Designing a nanobody against an acidic face of flavodoxin

This site on flavodoxin from Planococcaceae posed a problem of mixed chemistry. A few hydrophobic side chains lay among many aspartates and glutamates, spread over helices and loops. A binder had to cover the greasy groups without stripping water from charges for which it offered no partner.

Target sequence: MLQVLILYTSSTGHTEEIADLLEKQLDSRMCKVTSENFEMGDMETRHLLQFDGILFGTYTYDDGDLPFETDIFCDTLRTVDLTGKVVGVFGSGDTAYEQFCSAVDLMKMEFTQQNAQVIQHSVKIDLSPDTQEDLQSIKKLADEFQQTTLNLISLKETGNV

Starting nanobody: QVQLQESGGGLVQAGGSLRLSCAASGTTFRIIYMGWYRQAPGKERELVAGITSRGRTKYADSVKSRFTISRDNAKNTVYLQMNSLKPEDTAVYYCAALVLRYDARKYWGQGTQVTVSS

Here is the predicted structure of the unmutated complex.
């Protein structure tokens, strides 16, 4: 059974809505999902090593910078090696700003630097996930994440890493 | 080990101001976050304000616009300017720091009492 962490920070609840939809899209017969809203000072990044895959969610400030919680997480992430882990990134933003969901892109780069296998498709939602396109994007991330994580675990079980 | 020393607490009348300070000391360390928490009798400890090493701040809704957190990186010191104090702000105020060494670790100060009388 795949050990999956959905780890997110949310200001207005929009990122939490995406996290909930991602969890519902994952096959509960294949995935044991732990869903956590993280806050500063209570997050230990070595915790990530207990999971086969991580879905990471963040919102973006209007200036395109990382939010407070994500800024702290980024610094602590640099102490952990995510070799053999699959990561998918999602988040909410506001299309009124040129740097729509740039925190999502920044975190994909940060996870890549820590040797994670990062799912190329990311979920970037304008405010709430309320369109057919939003729901399809969420489904795509969940499906690709689950399959990639299953494939990687299968390789480890056969001695291929 | 890292030690956190709070100062600036005390008794103040409603509408008044206080400035809390928290200085971090110890061997070589990197502080990635500092913040203020408070705990009133019978309540859980809650975040009041936090500041990252890059200067990003966060405030509890109940103190937004009245409290300002700032940081002096050269002194490894964080300040909490508390204006327009209310009796509801009465609590023990704790400094916290998230310190990065081999792994990230959270340290707490001993706490300083803030009492706001009407």
């Amino acid at each position: 059974m795949l050990q999956v962490l959905i780890l997110y920070t949310s200001s207005t609840g929009h990122t939490e809505e995406i996290a909930d939809l991602l969890e519902k899209q994952l096959d509960s017969r294949m995935c044991k999902v732990t869903s956590e809203n993280f806050e500063m000072g209570d997050m230990e990044t070595r915790h990530l090593l207990q999971f086969d895959g991580i879905l990471f969610g963040t919102y973006t400030y209007d200036d395109g910078d990382l939010p407070f919680e994500t800024d702290i997480f980024c610094d602590t992430l640099r102490t952990v090696d995510l070799t053999g882990k699959v990561v998918g990134v999602f988040g909410s933003g506001d299309t009124a700003y040129e740097q729509f969901c740039s925190a999502v892109d920044l975190m994909k780069m940060e996870f890549t630097q820590q040797n994670a296998q990062v799912i190329q498709h990311s979920v970037k939602i304008d405010l709430s996930p309320d369109t057919q396109e939003d729901l399809q994007s969420i489904k795509k991330l969940a499906d690709e994440f689950q399959q990639t994580t299953l494939n990687l675990i299968s390789l480890k079980e056969t001695g291929n890493v | 080990q890292v030690q956190l020393q709070e100062s600036g607490g005390g008794l103040v009348q409603a509408g008044g101001s206080l400035r809390l300070s928290c200085a971090a000391s110890g061997t070589t360390f990197r502080i990635i976050y500092m913040g203020w928490y408070r705990q009133a009798p019978g309540k859980e400890r809650e975040l009041v304000a936090g500041i990252t090493s890059r200067g990003r701040t966060k405030y509890a809704d109940s103190v937004k616009s009245r409290f300002t957190i700032s940081r002096d990186n050269a002194k490894n010191t964080v300040y909490l300017q508390m204006n327009s104090l209310k009796p509801e702000d009465t609590a023990v105020y704790y400094c916290a720091a998230l310190v990065l060494r081999y792994d990230a670790r959270k340290y707490w100060g001993q706490g300083t009492q803030v009492t706001v009388s009407s």

All structures and binding outcomes described here were predicted by a computational model, not measured. Residues are numbered sequentially along each chain, without an antibody scheme. Every swap was made in the nanobody, and each variant was compared with the working design, meaning the best one up to that point.

The first design combined I51V and R54K in CDR2 with Y102N in CDR3. R54 had formed salt bridges with target D71 and D75, near the like charge of R78, while I51 had only grazed target F68, and Y102 target R46 and T79. The design ranked about the same and was not kept. Lysine reproduced the arginine's contacts, as its shared charge would suggest, and the other two positions stayed peripheral.

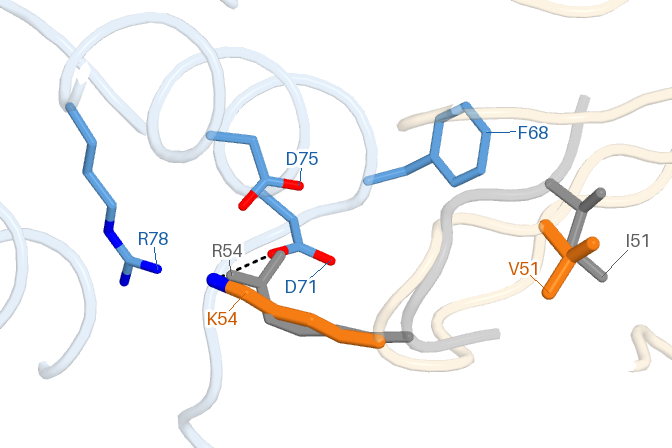
R54K and I51V near target F68, D71, D75 and R78, with old side chains in gray, new ones in orange and target residues in blue. The close-ups each come from a single predicted structure, whose polar contacts are dashed; only those that persist from model to model count as bonds in the text.

R54H alone replaced the same arginine beside target D71 and D75. The ranking was essentially unchanged, and the starting design stayed. Histidine gave up both salt bridges but lay against D71 and hydrogen-bonded to it, suggesting that a polar partner could serve here without a full positive charge.

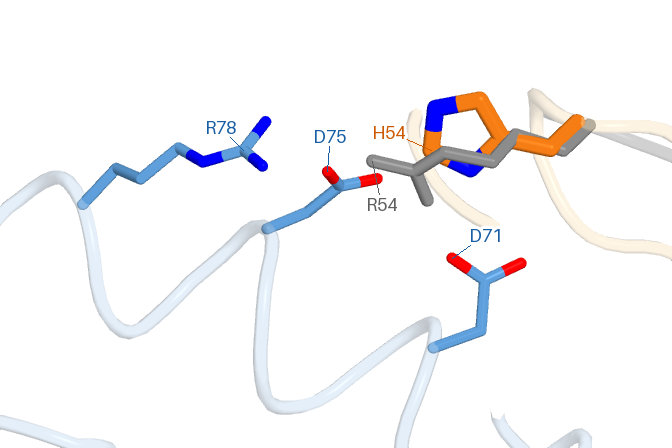
R54H beside target D71, D75 and R78.

K58Y changed a CDR2 lysine that had rested against target M40, F68 and E69 and paired with the charge of E69. This design ranked lower. The model could not place it reliably, so there were no new contacts to read. Lysine offers a flexible hydrocarbon stem with a charged tip, and a bulky, neutral tyrosine probably suited this mixed patch less well.

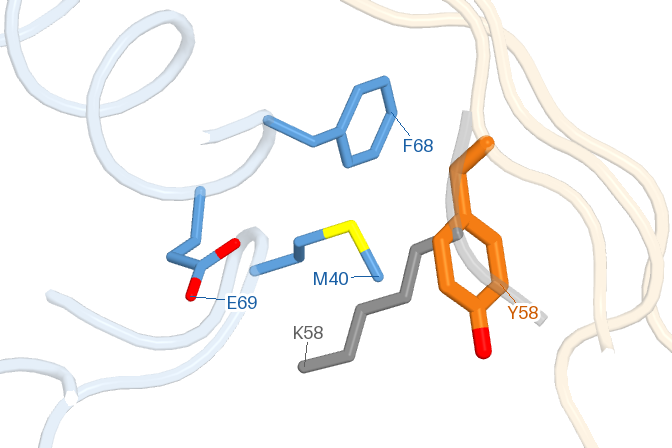
K58Y with target M40, F68 and E69.

Y33F in CDR1 came with G50N and T52N in CDR2. Y33 had contacted target M40, F68 and I72, and G50 had skimmed F68. T52 had sat against target F68, D71 and I72, with a hydrogen bond to D71. The result ranked far lower and had no dependable binding geometry. Larger polar groups beside F68 may have been costly, though the three swaps could not be separated.

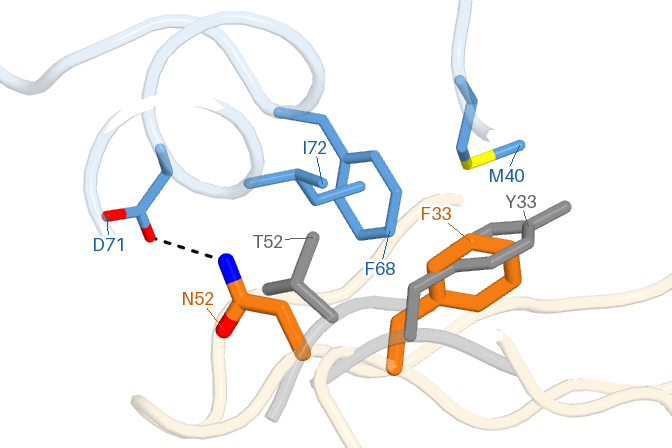
Y33F and T52N near target M40, F68, D71 and I72.

Another design joined Y33F to R54Q and Y102F. These altered the tyrosine on the target's hydrophobic patch, the arginine paired with target D71 and D75, and the tyrosine at the rim. It ranked lower, with its placement uncertain. Each swap removed a hydroxyl or a charge, but which loss mattered was unclear.

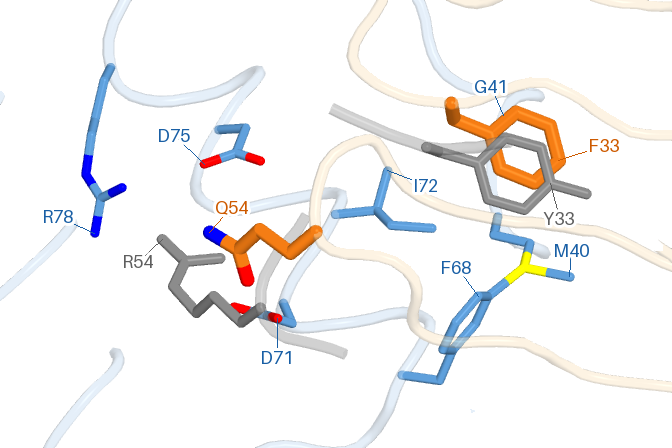
Y33F and R54Q among target M40, F68, D71, I72 and D75.

R54H, R56H and K58H replaced three basic CDR2 residues together. R54 had paired with target D71 and D75, and K58 with target E69. R56 had bridged to target D63 and D65 while leaning on Y61 and F68. The ranking fell far lower, and no clear complex emerged. Histidine is mostly uncharged at neutral pH, so the loop probably lost too much of its complementarity to the acidic surface.

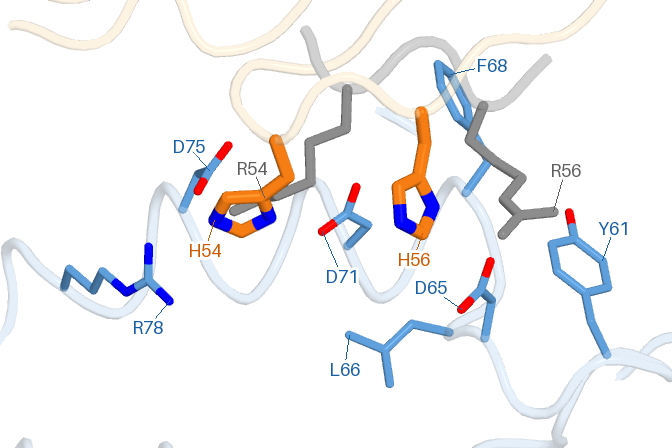
R56H and R54H near target Y61, D65, F68, D71 and D75.

T52K was tried with the CDR3 swaps L98S and D103E. T52 had fitted against target F68, D71 and I72, L98 had touched target G41, and D103 had formed a salt bridge with target R46. This variant ranked far lower and could not be positioned with confidence. Crowding by the long lysine and loss of the leucine's packing were both plausible causes.

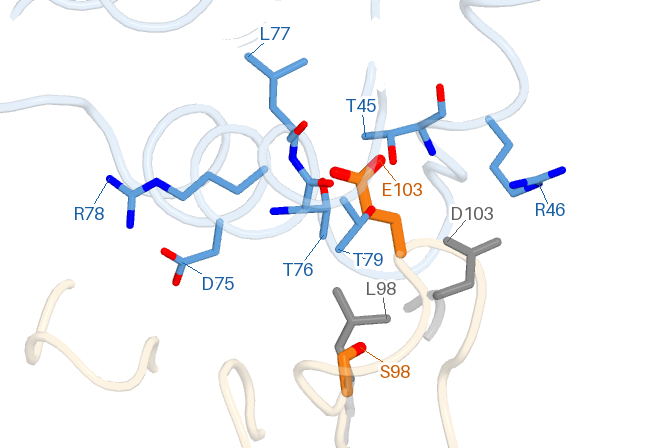
D103E and L98S, laid onto the earlier design's pose, with target T45, R46, D75, T76 and T79.

I32L in CDR1 accompanied L98P and L100D in CDR3, where the old side chains had met target D75, G41 and T79, respectively. The design ranked far lower, without a trustworthy pose. Proline may have distorted CDR3, and an added carboxylate may have been unwelcome on an acidic face.

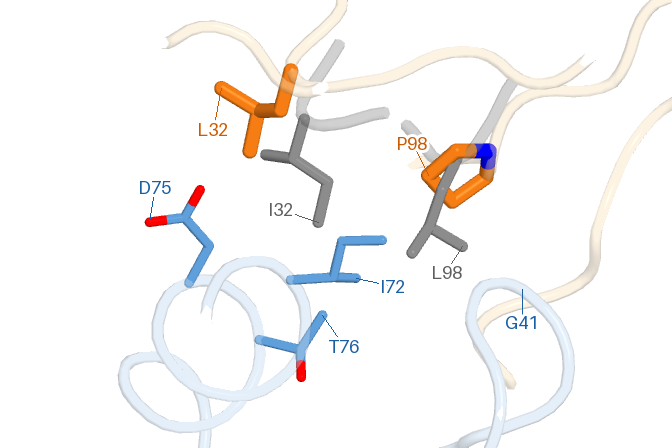
I32L and L98P, laid onto the earlier design's pose, with target G41, I72, D75 and T76.

G50F put an aromatic ring where glycine had scarcely reached target F68. It ranked higher and became the working design. The phenylalanine settled against target M40 and F68, probably filling space over the hydrophobic patch. Nearby, binder Y33 gained a hydrogen bond to the M40 backbone, and binder I32 picked up a contact with target I72 as T52 lost its own.

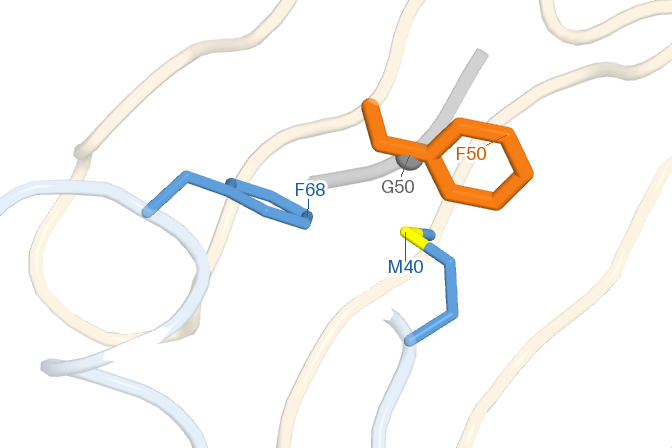
G50F with target M40 and F68.

Y102G removed a CDR3 side chain that had no consistent target contact in the new working design. The variant ranked far lower, and its binding geometry was unresolved. Contacts did not explain this, although glycine could have changed the shape or flexibility of the loop.

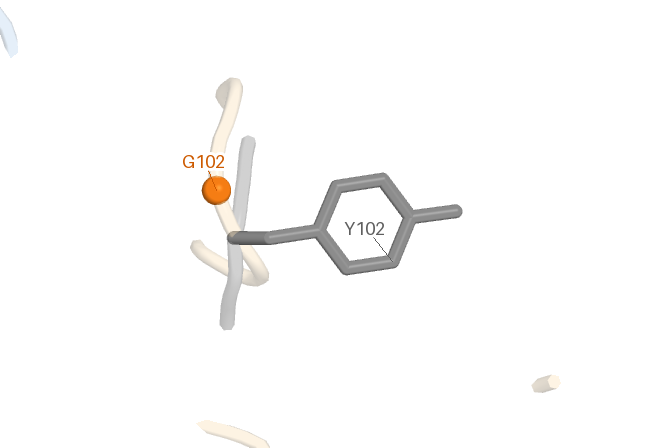
Y102G, with no target residue close enough to be drawn.

Y102G was then combined with Y33A and the CDR3 swap K106L. Y33 had covered target M40, F68 and I72 and hydrogen-bonded to the M40 backbone. K106 had only brushed M40 by this stage, and Y102 had no steady partner. This design ranked far higher, and all three swaps were carried forward.

A33 retained contact with target I72, and the G102 backbone hydrogen-bonded to target T79. L106 lay against target M40 and G41 and made a backbone hydrogen bond to D42. Binder L98 also reached M40 and I72, and T52 regained I72. Removing bulky rings may have let CDR3 settle onto the hydrophobic patch. No single swap could take the credit, but the effect of glycine at 102 evidently depended on its surroundings.

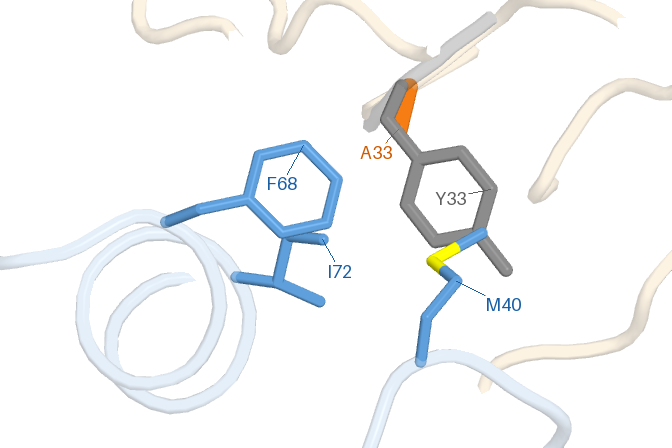
Y33A beside target M40, F68 and I72.

The next design carried I32L with R56M and T57Y in CDR2. I32 had touched target D75, and T57 had grazed target Y61 and F68. R56 had contacted those same rings, formed salt bridges with target D63 and D65, and hydrogen-bonded to the L66 backbone. The combination ranked lower. L32 kept its contact and Y57 remained marginal, but M56 made only glancing contacts and binder T52 lost its hydrogen bond to target D71. Losing these polar interactions with nothing in return was a possible cause.

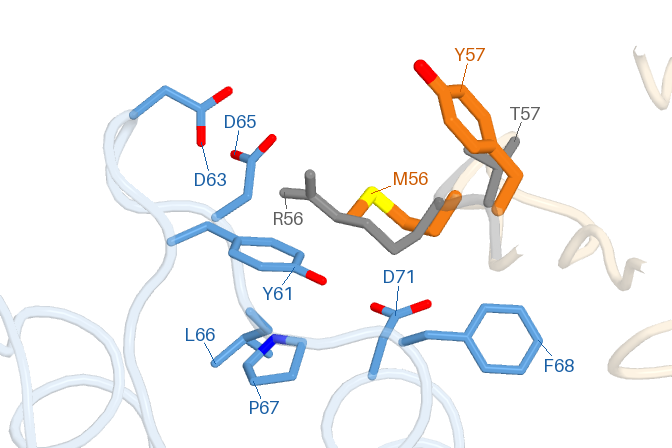
R56M and T57Y near target Y61, D63, D65, L66 and F68.

R30H, F50Y and D103N changed one residue in each CDR. R30 had paired with target D75, F50 had covered target M40 and F68, and D103 had lain against target E44 despite their like charges. The design ranked far lower and yielded no reliable complex. The lost salt bridge, a hydroxyl on the hydrophobic patch or altered hydrogen bonding in CDR3 could each have contributed.

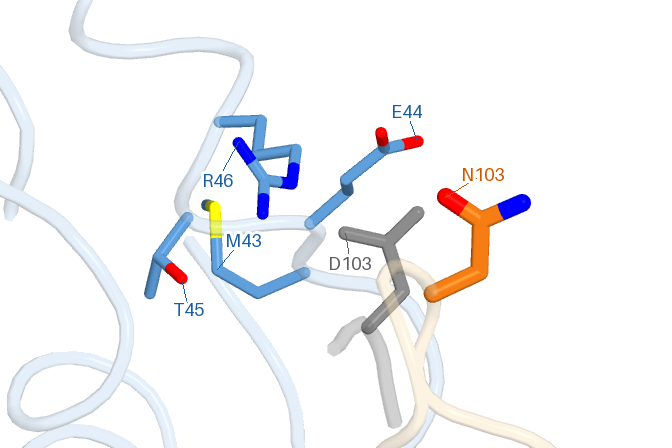
D103N with target M43, E44, T45 and R46.

F29G removed a CDR1 ring that had made no lasting contact with the target. It ranked higher and was adopted. Glycine made no steady contact either. In the framework, binder Y37 replaced L47 against target M40, while R56 in CDR2 stopped packing against target D65 and F68. The benefit was presumably indirect, and these shifts did not clearly account for it.

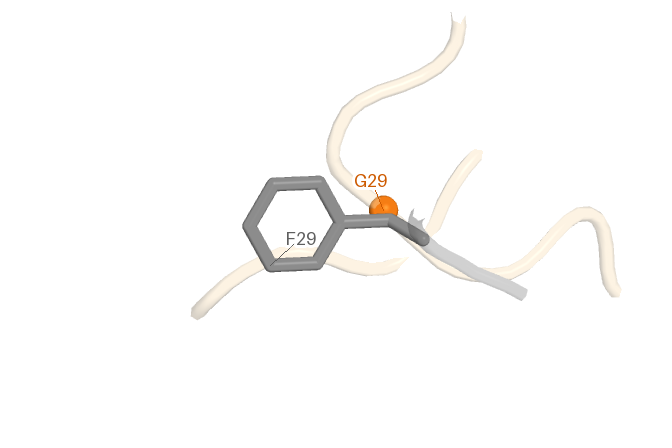
F29G, with no target residue near enough to show.

R54H, R56A and G102D followed. R54 had paired with target D71, and the G102 backbone had by now bonded to target T45. R56 had bridged to target D63 and D65 and contacted Y61, D71 and the L66 backbone. This design ranked lower. H54 hydrogen-bonded to D71, but A56 touched only D71, D102 hardly reached the target, and binder L106 lost target M40. Since R54H had been neutral earlier, the other two swaps were the likelier causes.

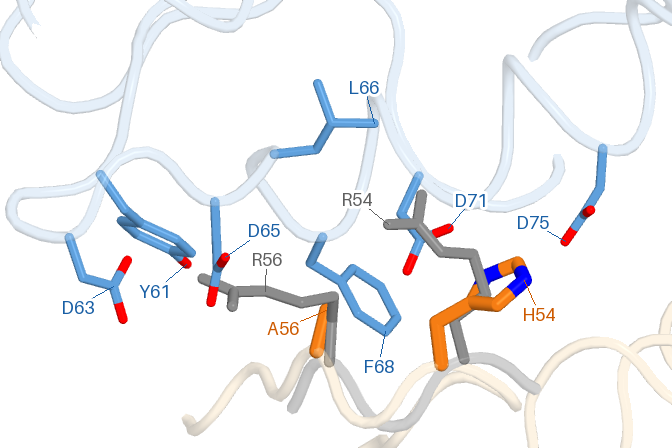
R56A and R54H near target Y61, D63, D65, D71 and D75.

F50G, R54H and T57I were made together in CDR2. F50 had rested on target M40 and F68, R54 had paired with target D71, and T57 had lightly touched target Y61 and F68. The variant ranked higher and became the working design. H54 hydrogen-bonded to D71, and the I57 backbone bonded to Y61. G50 made little contact, but binder A33 reached M40 as Y37 left it, and L98 traded target I72 for G41. The ring that had helped earlier was apparently dispensable in the remodelled interface, although no swap was isolated.

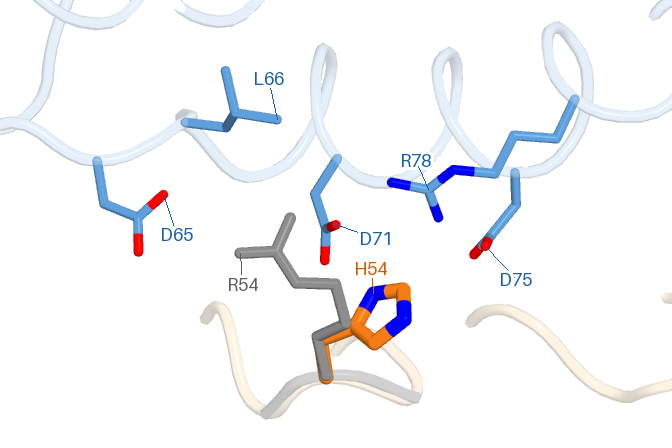
R54H with target D65, L66, D71, D75 and R78.

R56P replaced the arginine that formed salt bridges with target D63 and D65 and lay along D65 and D71. The ranking held about level, so the arginine stayed. Proline touched only D71, while binder L98 regained target I72 and D103 lost a hydrogen bond to target T45. The salt bridges thus appeared nonessential here, perhaps because proline's rigidity offset their loss.

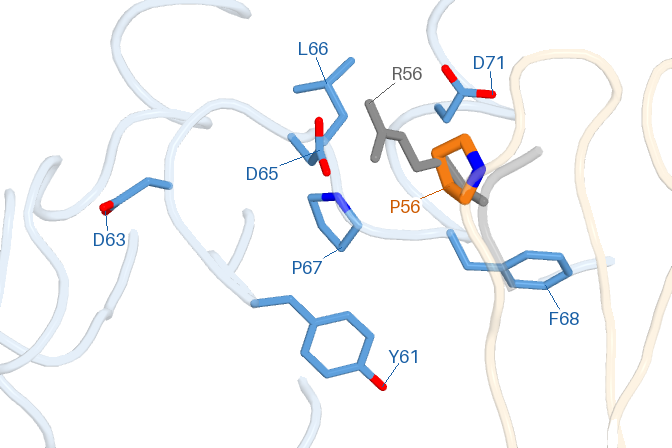
R56P near target D63, D65, L66 and D71.

R56Y, G102A and L106Y enlarged or reshaped three contact residues. R56 had paired with target D63 and D65, and the G102 backbone had bonded to target T45. L106 had covered target M40 and G41, with a backbone bond to D42. The design ranked far lower. Y56 lay against target D65, L66 and D71, and Y106 kept the leucine's packing partners but bonded to the M40 backbone instead of D42. Binder A102 and D103 lost their bonds to T45, and A104 lost its backbone bond to target M43. Disruption of this CDR3 network was a likely contributor.

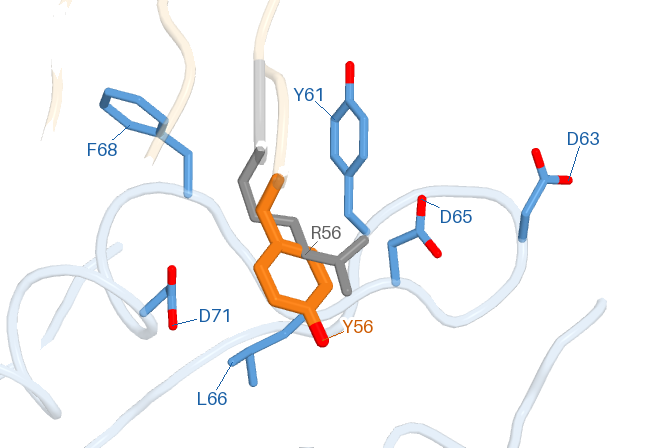
R56Y among target D63, D65, L66 and D71.

The best design overall carried F29G, Y33A, R54H, T57I, Y102G and K106L, with position 50 back at glycine. It ranked far higher than the start, and its interface was predicted with confidence.

Final nanobody: QVQLQESGGGLVQAGGSLRLSCAASGTTGRIIAMGWYRQAPGKERELVAGITSHGRIKYADSVKSRFTISRDNAKNTVYLQMNSLKPEDTAVYYCAALVLRGDARLYWGQGTQVTVSS

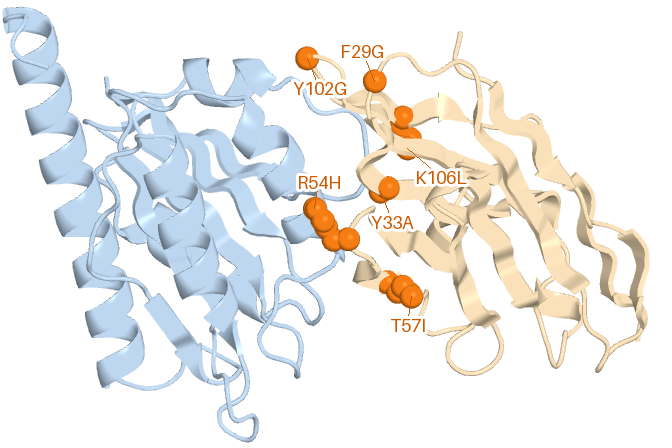
The whole final complex, with the target in pale blue, the binder in pale orange and side chains that differ from the start as orange spheres.

The predictions favored a binder that covered target M40, G41, F68 and I72 with nonaromatic side chains: alanine at 33, threonine at 52 and leucines at 98 and 106. They also favored a CDR3 that hydrogen-bonded along target D42, M43 and T45 through binder G102, D103, A104 and L106, largely by way of its backbone. Around this core, binder R30 and K58 supplied positive charges for target D75 and E69, T52 and H54 hydrogen-bonded to target D71, and the I57 backbone engaged target Y61. Charge was optional at 54, and at 56 proline did about as well as arginine.

The predictions argued against tyrosine at 58 and against removing several CDR2 charges at once. They also disfavored combinations that enlarged 52, replaced the leucine at 98, or added bulk at both 102 and 106. Preferences at 50 and 102 shifted with the rest of the sequence, so swaps there merit retesting whenever the surrounding interface changes.